Scientist: The target is a response regulator receiver protein from Petrotogaceae: MSKILVVDDEENIRTLIKEELEDAGYEVFCAPNAKKALEILDNNKDIEIICTDIEMPDVNGLELAAEIRKKYSNKKIIFLTAYSHYKSEMASWAADAYVVKSMDLTELIDTIKNLIKIK

The starting design is an 83-residue minibinder: GNPLTPEEEAEEQRLYRRLRGLIAKPLERFQRAFEALERAGPGDPEARERYKEAALALMKVRQKHREEFNTFWLLYQARRRAQ

Modelled complex:
């Protein structure tokens, strides 16, 4: 059973994503910020995929991605992005995949399946 | 100062040039598909399908060269934090 970490500072968004991914058959961990995300990764080495919001107040998802690359180079990162913010060339290089954050989580689930296959 | 050694700076520059060349076309395709989806709205099935195809193509290039992209990102962010 693949283990996924969801990082988003909005509790309602984290809960929605957690429930949908659990229904899809994944074990899901949640963090409200980058500091907690790194603590969870240290304690759960078998987490394969991190889904993180780009825009977080203290340490944004781009900075979190760098920390993950430094410590856990084999883990895959999905950025959850809003429609209006996906313009930076460098942001497009930071993660293994990008998914528009929306109420329809089909794209996220499909992306997770594809990243697991590409091992 | 710059936290990267001269060797690390050279590697960052080499990776940037190489990776930019590899990702330019799939990234441009993805950006156009994303903009088209924004204009058409999330309910437009053709725009959604083209967006999904472009996103998958970009993901495949990123994954094929994953170690290089990840190394570049680490060096890039280390340099940015020092500034």
């Amino acid at each position: 059973m693949s283990k996924i970490l969801v990082v988003d500072d909005e509790e309602n968004i984290r809960t929605l994503i957690k429930e949908e991914l659990e229904d899809a058959g994944y074990e899901v961990f949640c963090a409200p910020n980058a500091k907690k995300a790194l603590e969870i990764l240290d304690n759960n080495k078998d987490i394969e995929i991190i889904c993180t919001d780009i825009e977080m107040p203290d340490v944004n998802g781009l900075e979190l991605a760098a920390e993950i690359r430094k410590k856990y180079s084999n883990k895959k990162i999905i950025f959850l992005t809003a429609y209006s913010h996906y313009k930076s060339e460098m942001a497009s290089w930071a993660a293994d995949a990008y998914v528009v954050k929306s109420m329809d989580l089909t794209e996220l689930i499909d992306t997770i399946k594809n990243l697991i296959k590409i091992k | 100062g710059n936290p990267l050694t001269p060797e690390e700076e050279a590697e960052e520059q080499r990776l940037y040039r190489r990776l930019r060349g590899l990702i330019a076309k799939p990234l441009e395709r993805f950006q156009r598909a994303f903009e088209a989806l924004e204009r058409a709205g999330p309910g437009d099935p053709e725009a959604r399908e083209r967006y999904k195809e472009a996103a998958l193509a970009l993901m495949k290039v990123r994954q094929k060269h994953r170690e290089e992209f990840n190394t570049f990102w680490l060096l890039y962010q280390a340099r940015r934090r020092a500034q």

Where do they meet?

Colleague: Two binder helices surround the target's W93, touching it with Y16, L19, I23, F69 and F72. The second helix also covers a patch around target L62 and A66, the acidic D96, and a nonpolar surface at L115 and I118. These structures are computed, so every effect on binding is a prediction rather than a measurement.

Scientist: What does L58→Y + Q63→E + W73→F do?

Colleague: Predicted affinity rises, and this becomes the working design. Y58 gains a hydrogen bond to the target's S92 backbone. Binder E63 trades hydrogen bonds with target D96 for a salt bridge to K76. The smaller F73 still lies against target L62, A65, A66 and A94, adding R69 while losing M90 and a backbone hydrogen bond. The three share the credit.

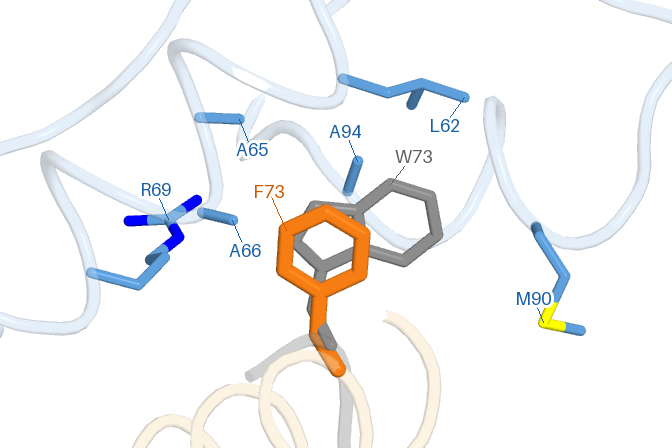
W73→F, with the old side chain gray, the new one orange, and target residues including L62, A66 and A94 blue. The close-ups each come from a single predicted structure, whose polar contacts are dashed; the description keeps to bonds found in a majority of the models.

Scientist: And R66→F + F72→N + L74→M?

Colleague: Predicted affinity falls sharply, and the binder has no reliable placement. Phenylalanine cannot reproduce R66's salt bridge to target D96 or its hydrogen bonds to the S73 and K75 backbone. Asparagine also removes a ring that rests on target M90 and W93. Either loss could matter, as could the change at 74.

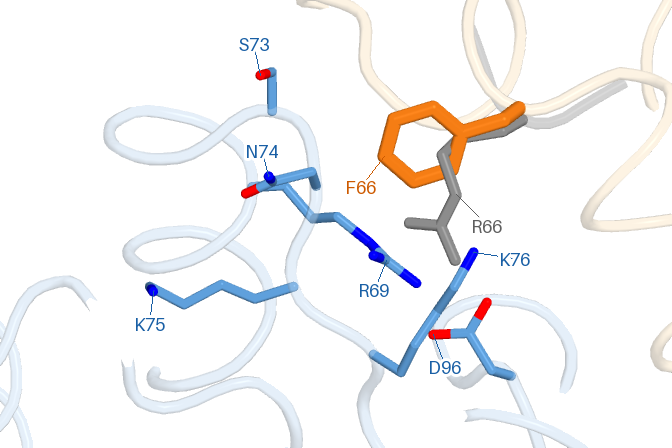
R66→F beside target S73, K75, K76 and D96.

Scientist: How does Y58→L + L74→A + R81→A fare?

Colleague: It lowers predicted affinity. Y58's hydrogen bond disappears, along with L74's packing against target A66, R69 and K70, and R81's salt bridge to target E67. None of the replacements keeps a stable contact, so they are probably too short to reach.

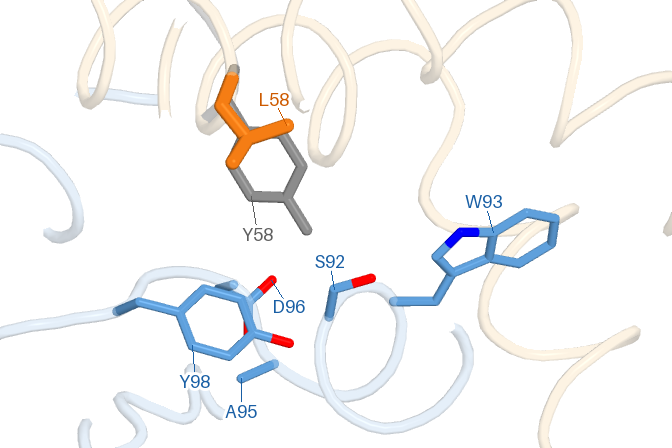
Y58→L near target S92, W93 and Y98.

Scientist: What about L27→I + M59→K + Q77→T?

Colleague: There is a large fall in predicted affinity, with no dependable bound structure. In the working design, L27 touches target S92, Q77 touches A66, and M59 lies against A97, N114 and L115. Putting lysine's charge into that partly nonpolar site is one plausible cause.

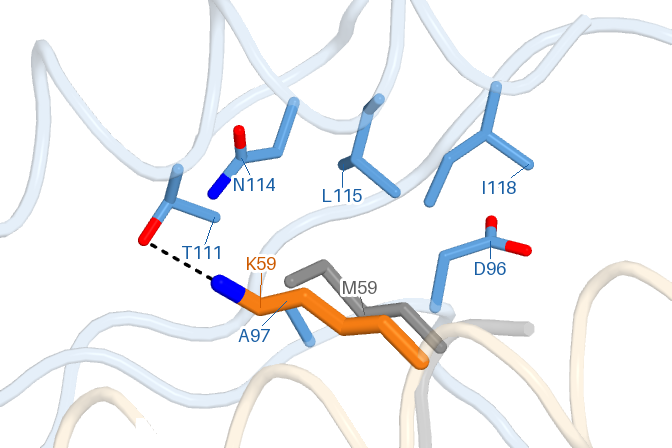
M59→K among target A97, N114 and L115.

Scientist: Suppose the design carries E35→N + F69→I + F73→Y.

Colleague: Predicted affinity is essentially unchanged, so the working design stays. Position 35, on the first helix, moves from touching target Y86 to hydrogen bonding with S84. Y73 bonds to the target's L62 backbone, while I69 only grazes W93, where phenylalanine packs well. The new bonds may offset the lost packing.

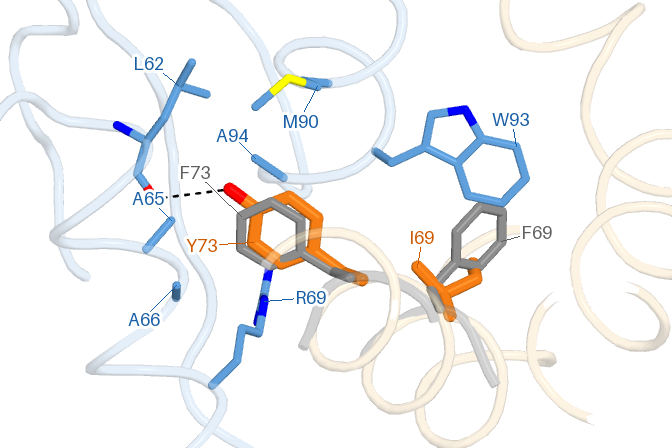
F73→Y and F69→I with target L62, A66, W93 and A94.

Scientist: What comes of R20→K + M59→L + R66→D?

Colleague: Predicted affinity falls steeply, and the binding geometry becomes uncertain. Aspartate at 66 would face target D96 with a like charge, turning attraction into repulsion. That is a likely cause, though R20's contact with target W93 and M59's fit against L115 are also at stake.

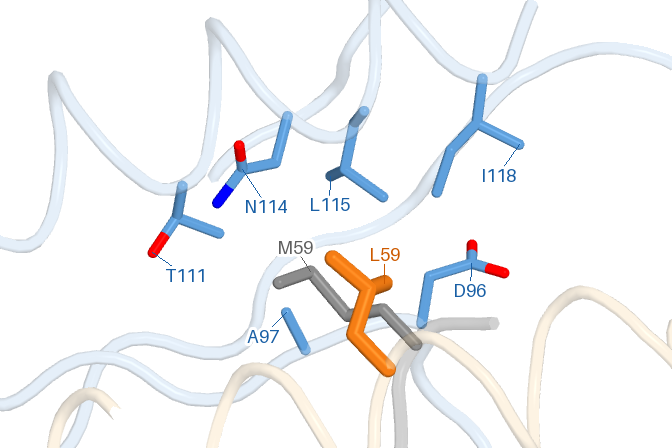
M59→L beside target A97, N114 and L115.

Scientist: And F30→E + N70→T?

Colleague: This pair raises predicted affinity, and both are carried forward. Position 30 exchanges packing against target Y98 for a salt bridge to K87. T70 still touches target R69, although asparagine's hydrogen bonds to R69 and the S73 backbone are gone. Elsewhere, binder R48 pairs with target D110, and binder Y51 bonds to E107. The new charge pairs may explain the gain.

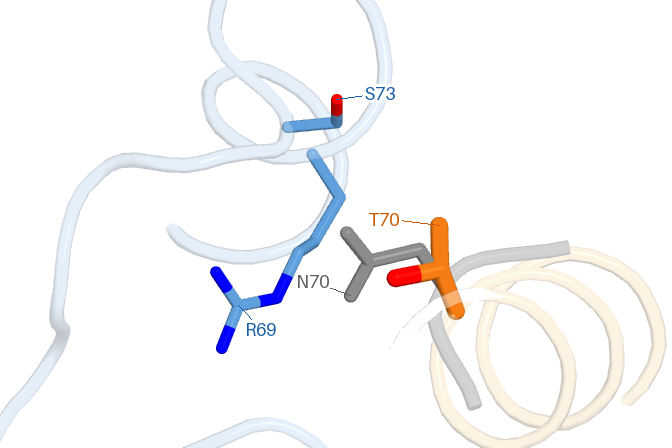
N70→T next to target R69 and S73.

Scientist: What is the effect of E49→R + T70→I?

Colleague: Predicted affinity holds about level, and the pair is not adopted. Neither residue at 49 engages the target consistently. Isoleucine rests against target R69 as threonine does, suggesting that the hydroxyl at 70 is dispensable.

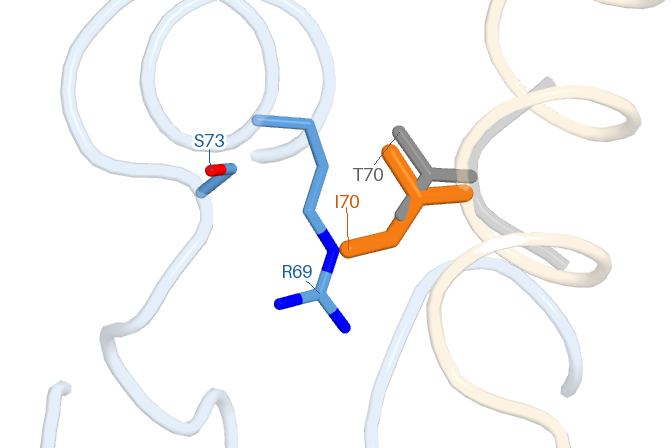
T70→I with target R69 and S73.

Scientist: How about E30→F + E63→Q + F73→W?

Colleague: Restoring these starting residues makes predicted affinity fall a long way. The binder shifts on the target, and the salt bridges to target K87 and D110 vanish. F30 finds target Y86 and Y98, Q63 hydrogen bonds to K76 and D96, and W73 reaches M90, but these contacts apparently do not compensate. The shift makes individual blame hard to assign.

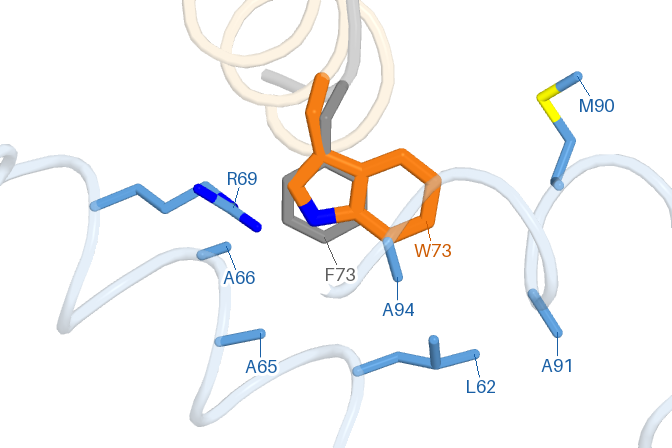
F73→W among target L62, A66, M90 and A94.

Scientist: What happens with A55→S + E63→L + Q77→H?

Colleague: Predicted affinity rises, and all three enter the working design. L63 removes a negative charge near target D96 and fits against K76, D96, L115 and I118, a surface that plausibly suits a nonpolar side chain. H77 extends its contact from target L62 to A66 and the target's E63, with which it forms a hydrogen bond. S55 has no lasting contact.

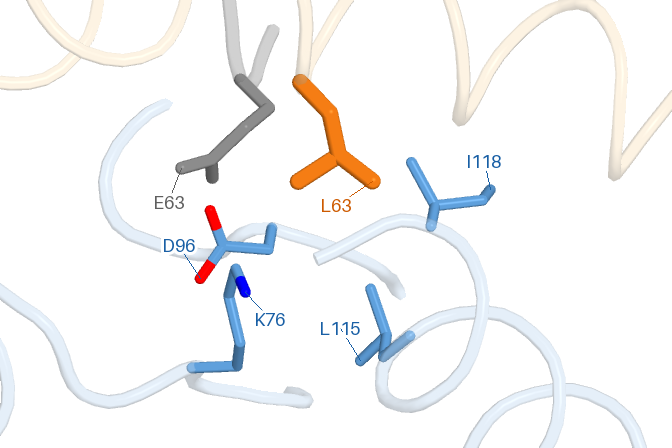
Binder E63→L facing target K76, D96, L115 and I118.

Scientist: And Y16→T + M59→R + F69→L?

Colleague: Predicted affinity falls markedly. Threonine hardly reaches target M90 and W93, which Y16 covers. R59 hydrogen bonds to target N114 but gives up methionine's packing against T111 and L115. L69 still touches target W93. Lost nonpolar contact at two sites is a reasonable explanation.

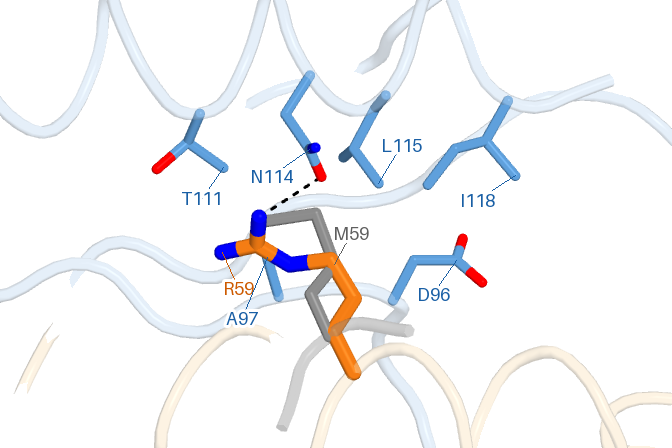
M59→R near target T111, N114 and L115.

Scientist: Where does Q31→E + M59→E + Y76→L lead?

Colleague: To a large fall in predicted affinity. E59 touches target A97 in place of T111, N114 and L115. Position 31 still only brushes target S88, and 76 keeps its contact with M90. The clearest change is therefore at 59, where charge again seems unwelcome.

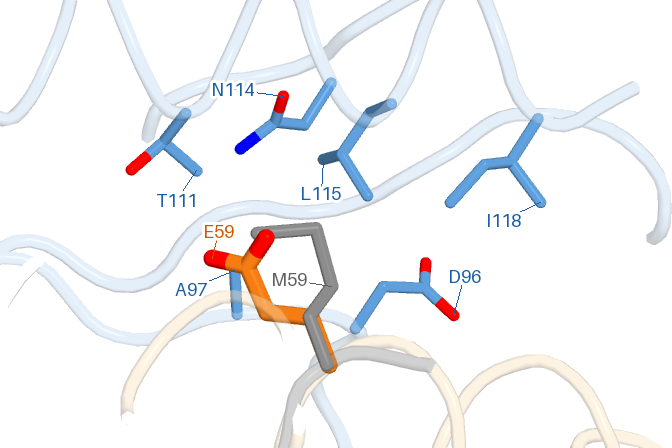
M59→E with target A97, T111, N114 and L115.

Scientist: What about Q31→E + L56→E?

Colleague: Predicted affinity falls. L56 lies against target N114, whereas glutamate scarcely meets it, and position 31 stays peripheral. Since Q31→E appears here with a smaller penalty, it probably does not account for the previous design's whole drop.

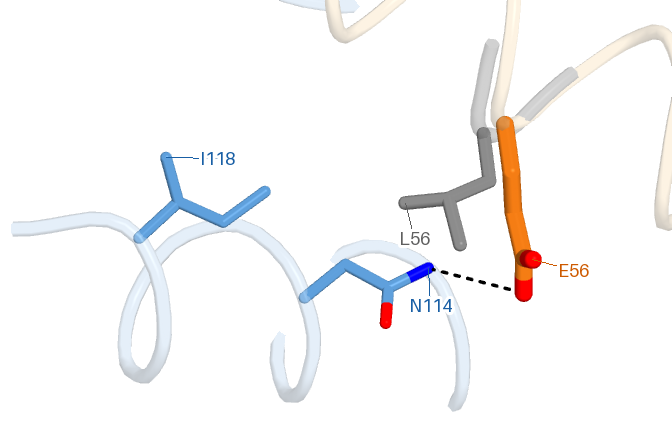
L56→E beside target N114 and I118.

Scientist: How does Y58→L + L74→D + Y76→M compare?

Colleague: Its predicted affinity is far lower. D74 keeps contact with target K70 but loses A66 and R69, suggesting that leucine's packing is worth more than a negative charge near those basic residues. M76 still meets target M90. Neither residue at 58 has a stable contact here, although nearby binder R62 loses its hold on target W93.

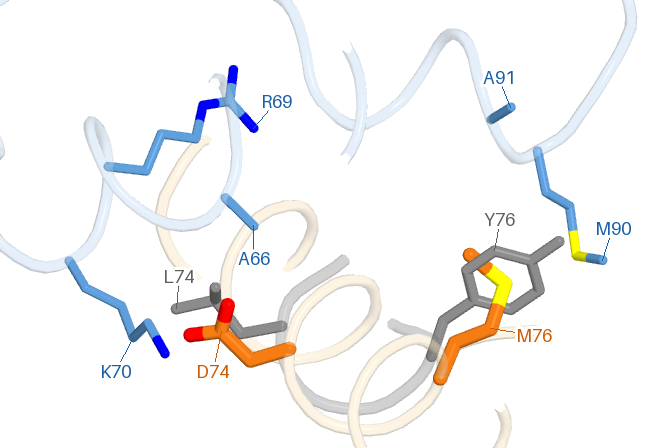
L74→D and Y76→M with target A66, R69, K70 and M90.

Scientist: And L56→R + L63→D?

Colleague: Predicted affinity falls heavily. D63 forms a salt bridge to target K76 but retains only I118 among leucine's packing partners. R56 hydrogen bonds to target N114 while bringing positive charge close to K117. The new polar contacts seem a poor exchange for the leucines.

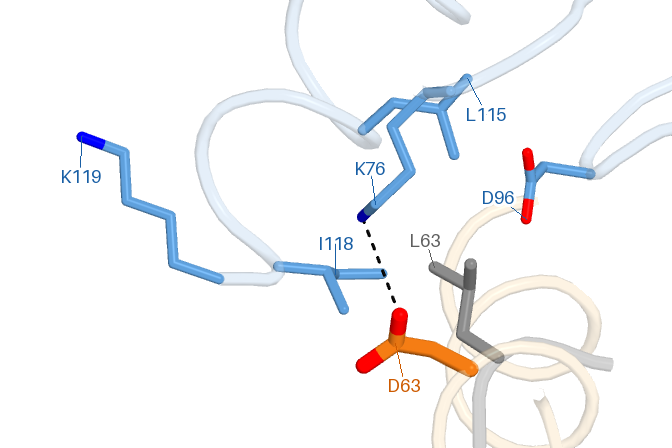
L63→D among target K76, D96, L115 and I118.

Scientist: What does F34→M + Y58→D + L74→F give?

Colleague: A steep fall in predicted affinity. M34 picks up target V100, D58 makes no persistent contact, and F74 keeps target R69 and K70 but loses A66. Binder R62 again lets go of target W93. That happens in both designs that replace Y58 in this background, so the tyrosine may support R62 indirectly.

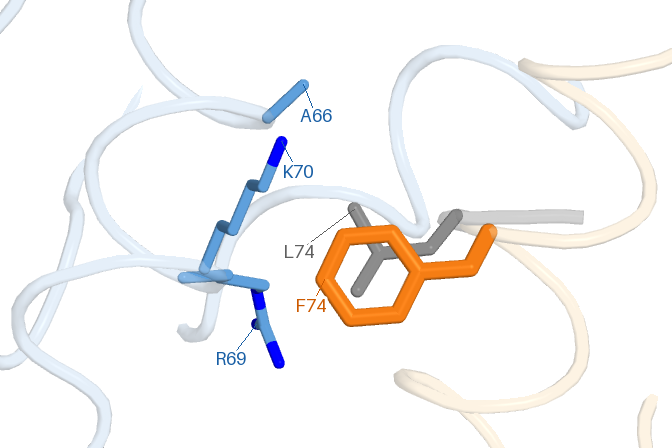
L74→F next to target A66, R69 and K70.

Scientist: How about T70→I + Y76→R?

Colleague: Predicted affinity rises, making this the working design. I70 still rests on target R69, and R76 on M90. Binder F73 adds a contact with R69, while H77 loses target L62, so the contacts offer little explanation. The earlier level result with T70→I hints at a role for R76, but the backgrounds differ.

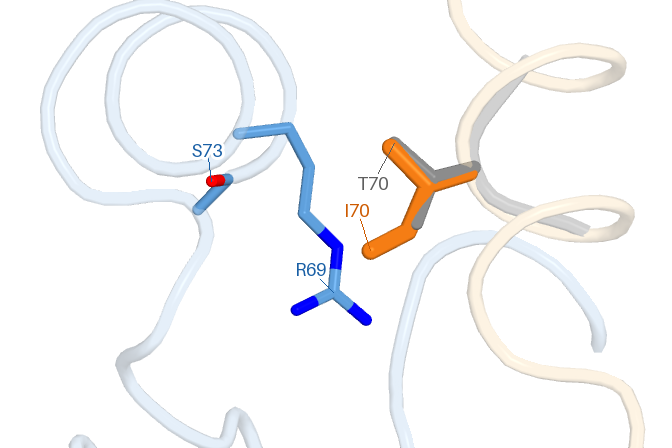
T70→I alongside target R69 and S73.

Scientist: What follows from F34→Q + I70→L?

Colleague: Predicted affinity falls. Glutamine loses F34's contact with target S84. L70 still touches target R69, but binder L74, a helical turn away, loses target A66. Either the missing ring or leucine's different branching could be responsible.

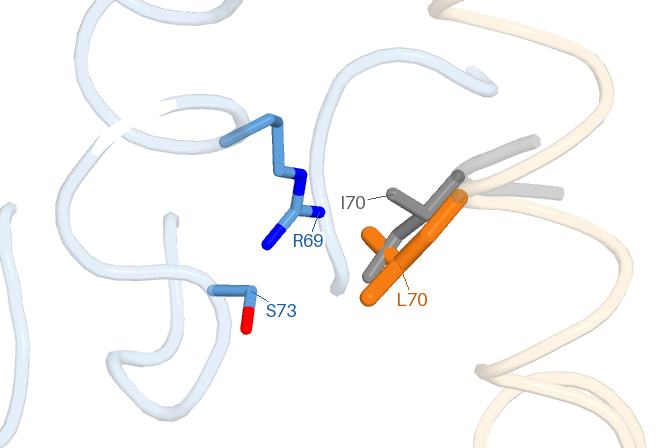
I70→L near target R69 and S73.

Scientist: And R62→Q + R66→Q?

Colleague: Predicted affinity falls sharply, and no trustworthy complex emerges. In the working design, R62 hydrogen bonds to the backbone of target W93 and A95, while R66 bonds to that of S73 and K75 and pairs with D96. Glutamine is shorter and neutral, so it probably cannot sustain this network.

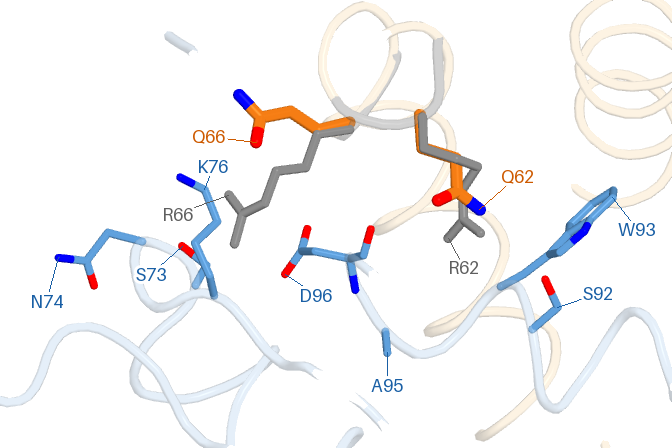
R66→Q and R62→Q laid onto the earlier design's pose, with target S73, W93, A95 and D96.

Scientist: Which design comes out best overall?

Colleague: The working design that takes in T70→I + Y76→R: GNPLTPEEEAEEQRLYRRLRGLIAKPLEREQRAFEALERAGPGDPEARERYKEASLAYMKVRLKHREEFITFFLLRHARRRAQ

Relative to the start, it carries F30→E + A55→S + L58→Y + Q63→L + N70→I + W73→F + Y76→R + Q77→H. Its predicted affinity is far higher, and its interface is modeled with confidence.

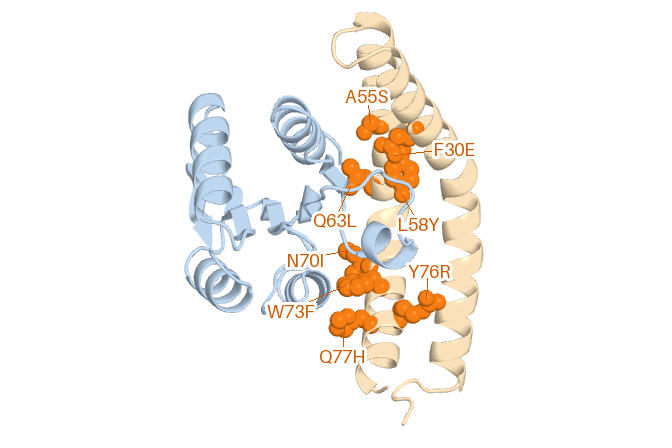
The whole final complex, with the target pale blue, the binder pale orange, and side chains that differ from the start as orange spheres.

Scientist: So what does this target want from a binder?

Colleague: The predictions favor nonpolar and aromatic cover for target W93, supplied by binder Y16, L19, I23, F69 and F72. They also favor arginines at binder 62 and 66, both reaching target backbone and R66 pairing with D96. Toward the target's N114, L115 and I118, they favor methionine at 59, flanked by leucines at 56 and 63. Around target A66 and R69, they favor isoleucine or threonine at 70, phenylalanine or perhaps tyrosine at 73, leucine at 74 and histidine at 77.

These preferences are inferred from grouped substitutions. With that limit, the predictions argue against replacing the two arginines, putting charge at 56, 59 or 63, or thinning the cover over target W93. Every design that replaces Y58, M59 or L74 also loses predicted affinity, even with a nonpolar substitute, so shape probably matters as well as polarity. Avoid giving up well-fitted packing merely to add a hydrogen bond or salt bridge.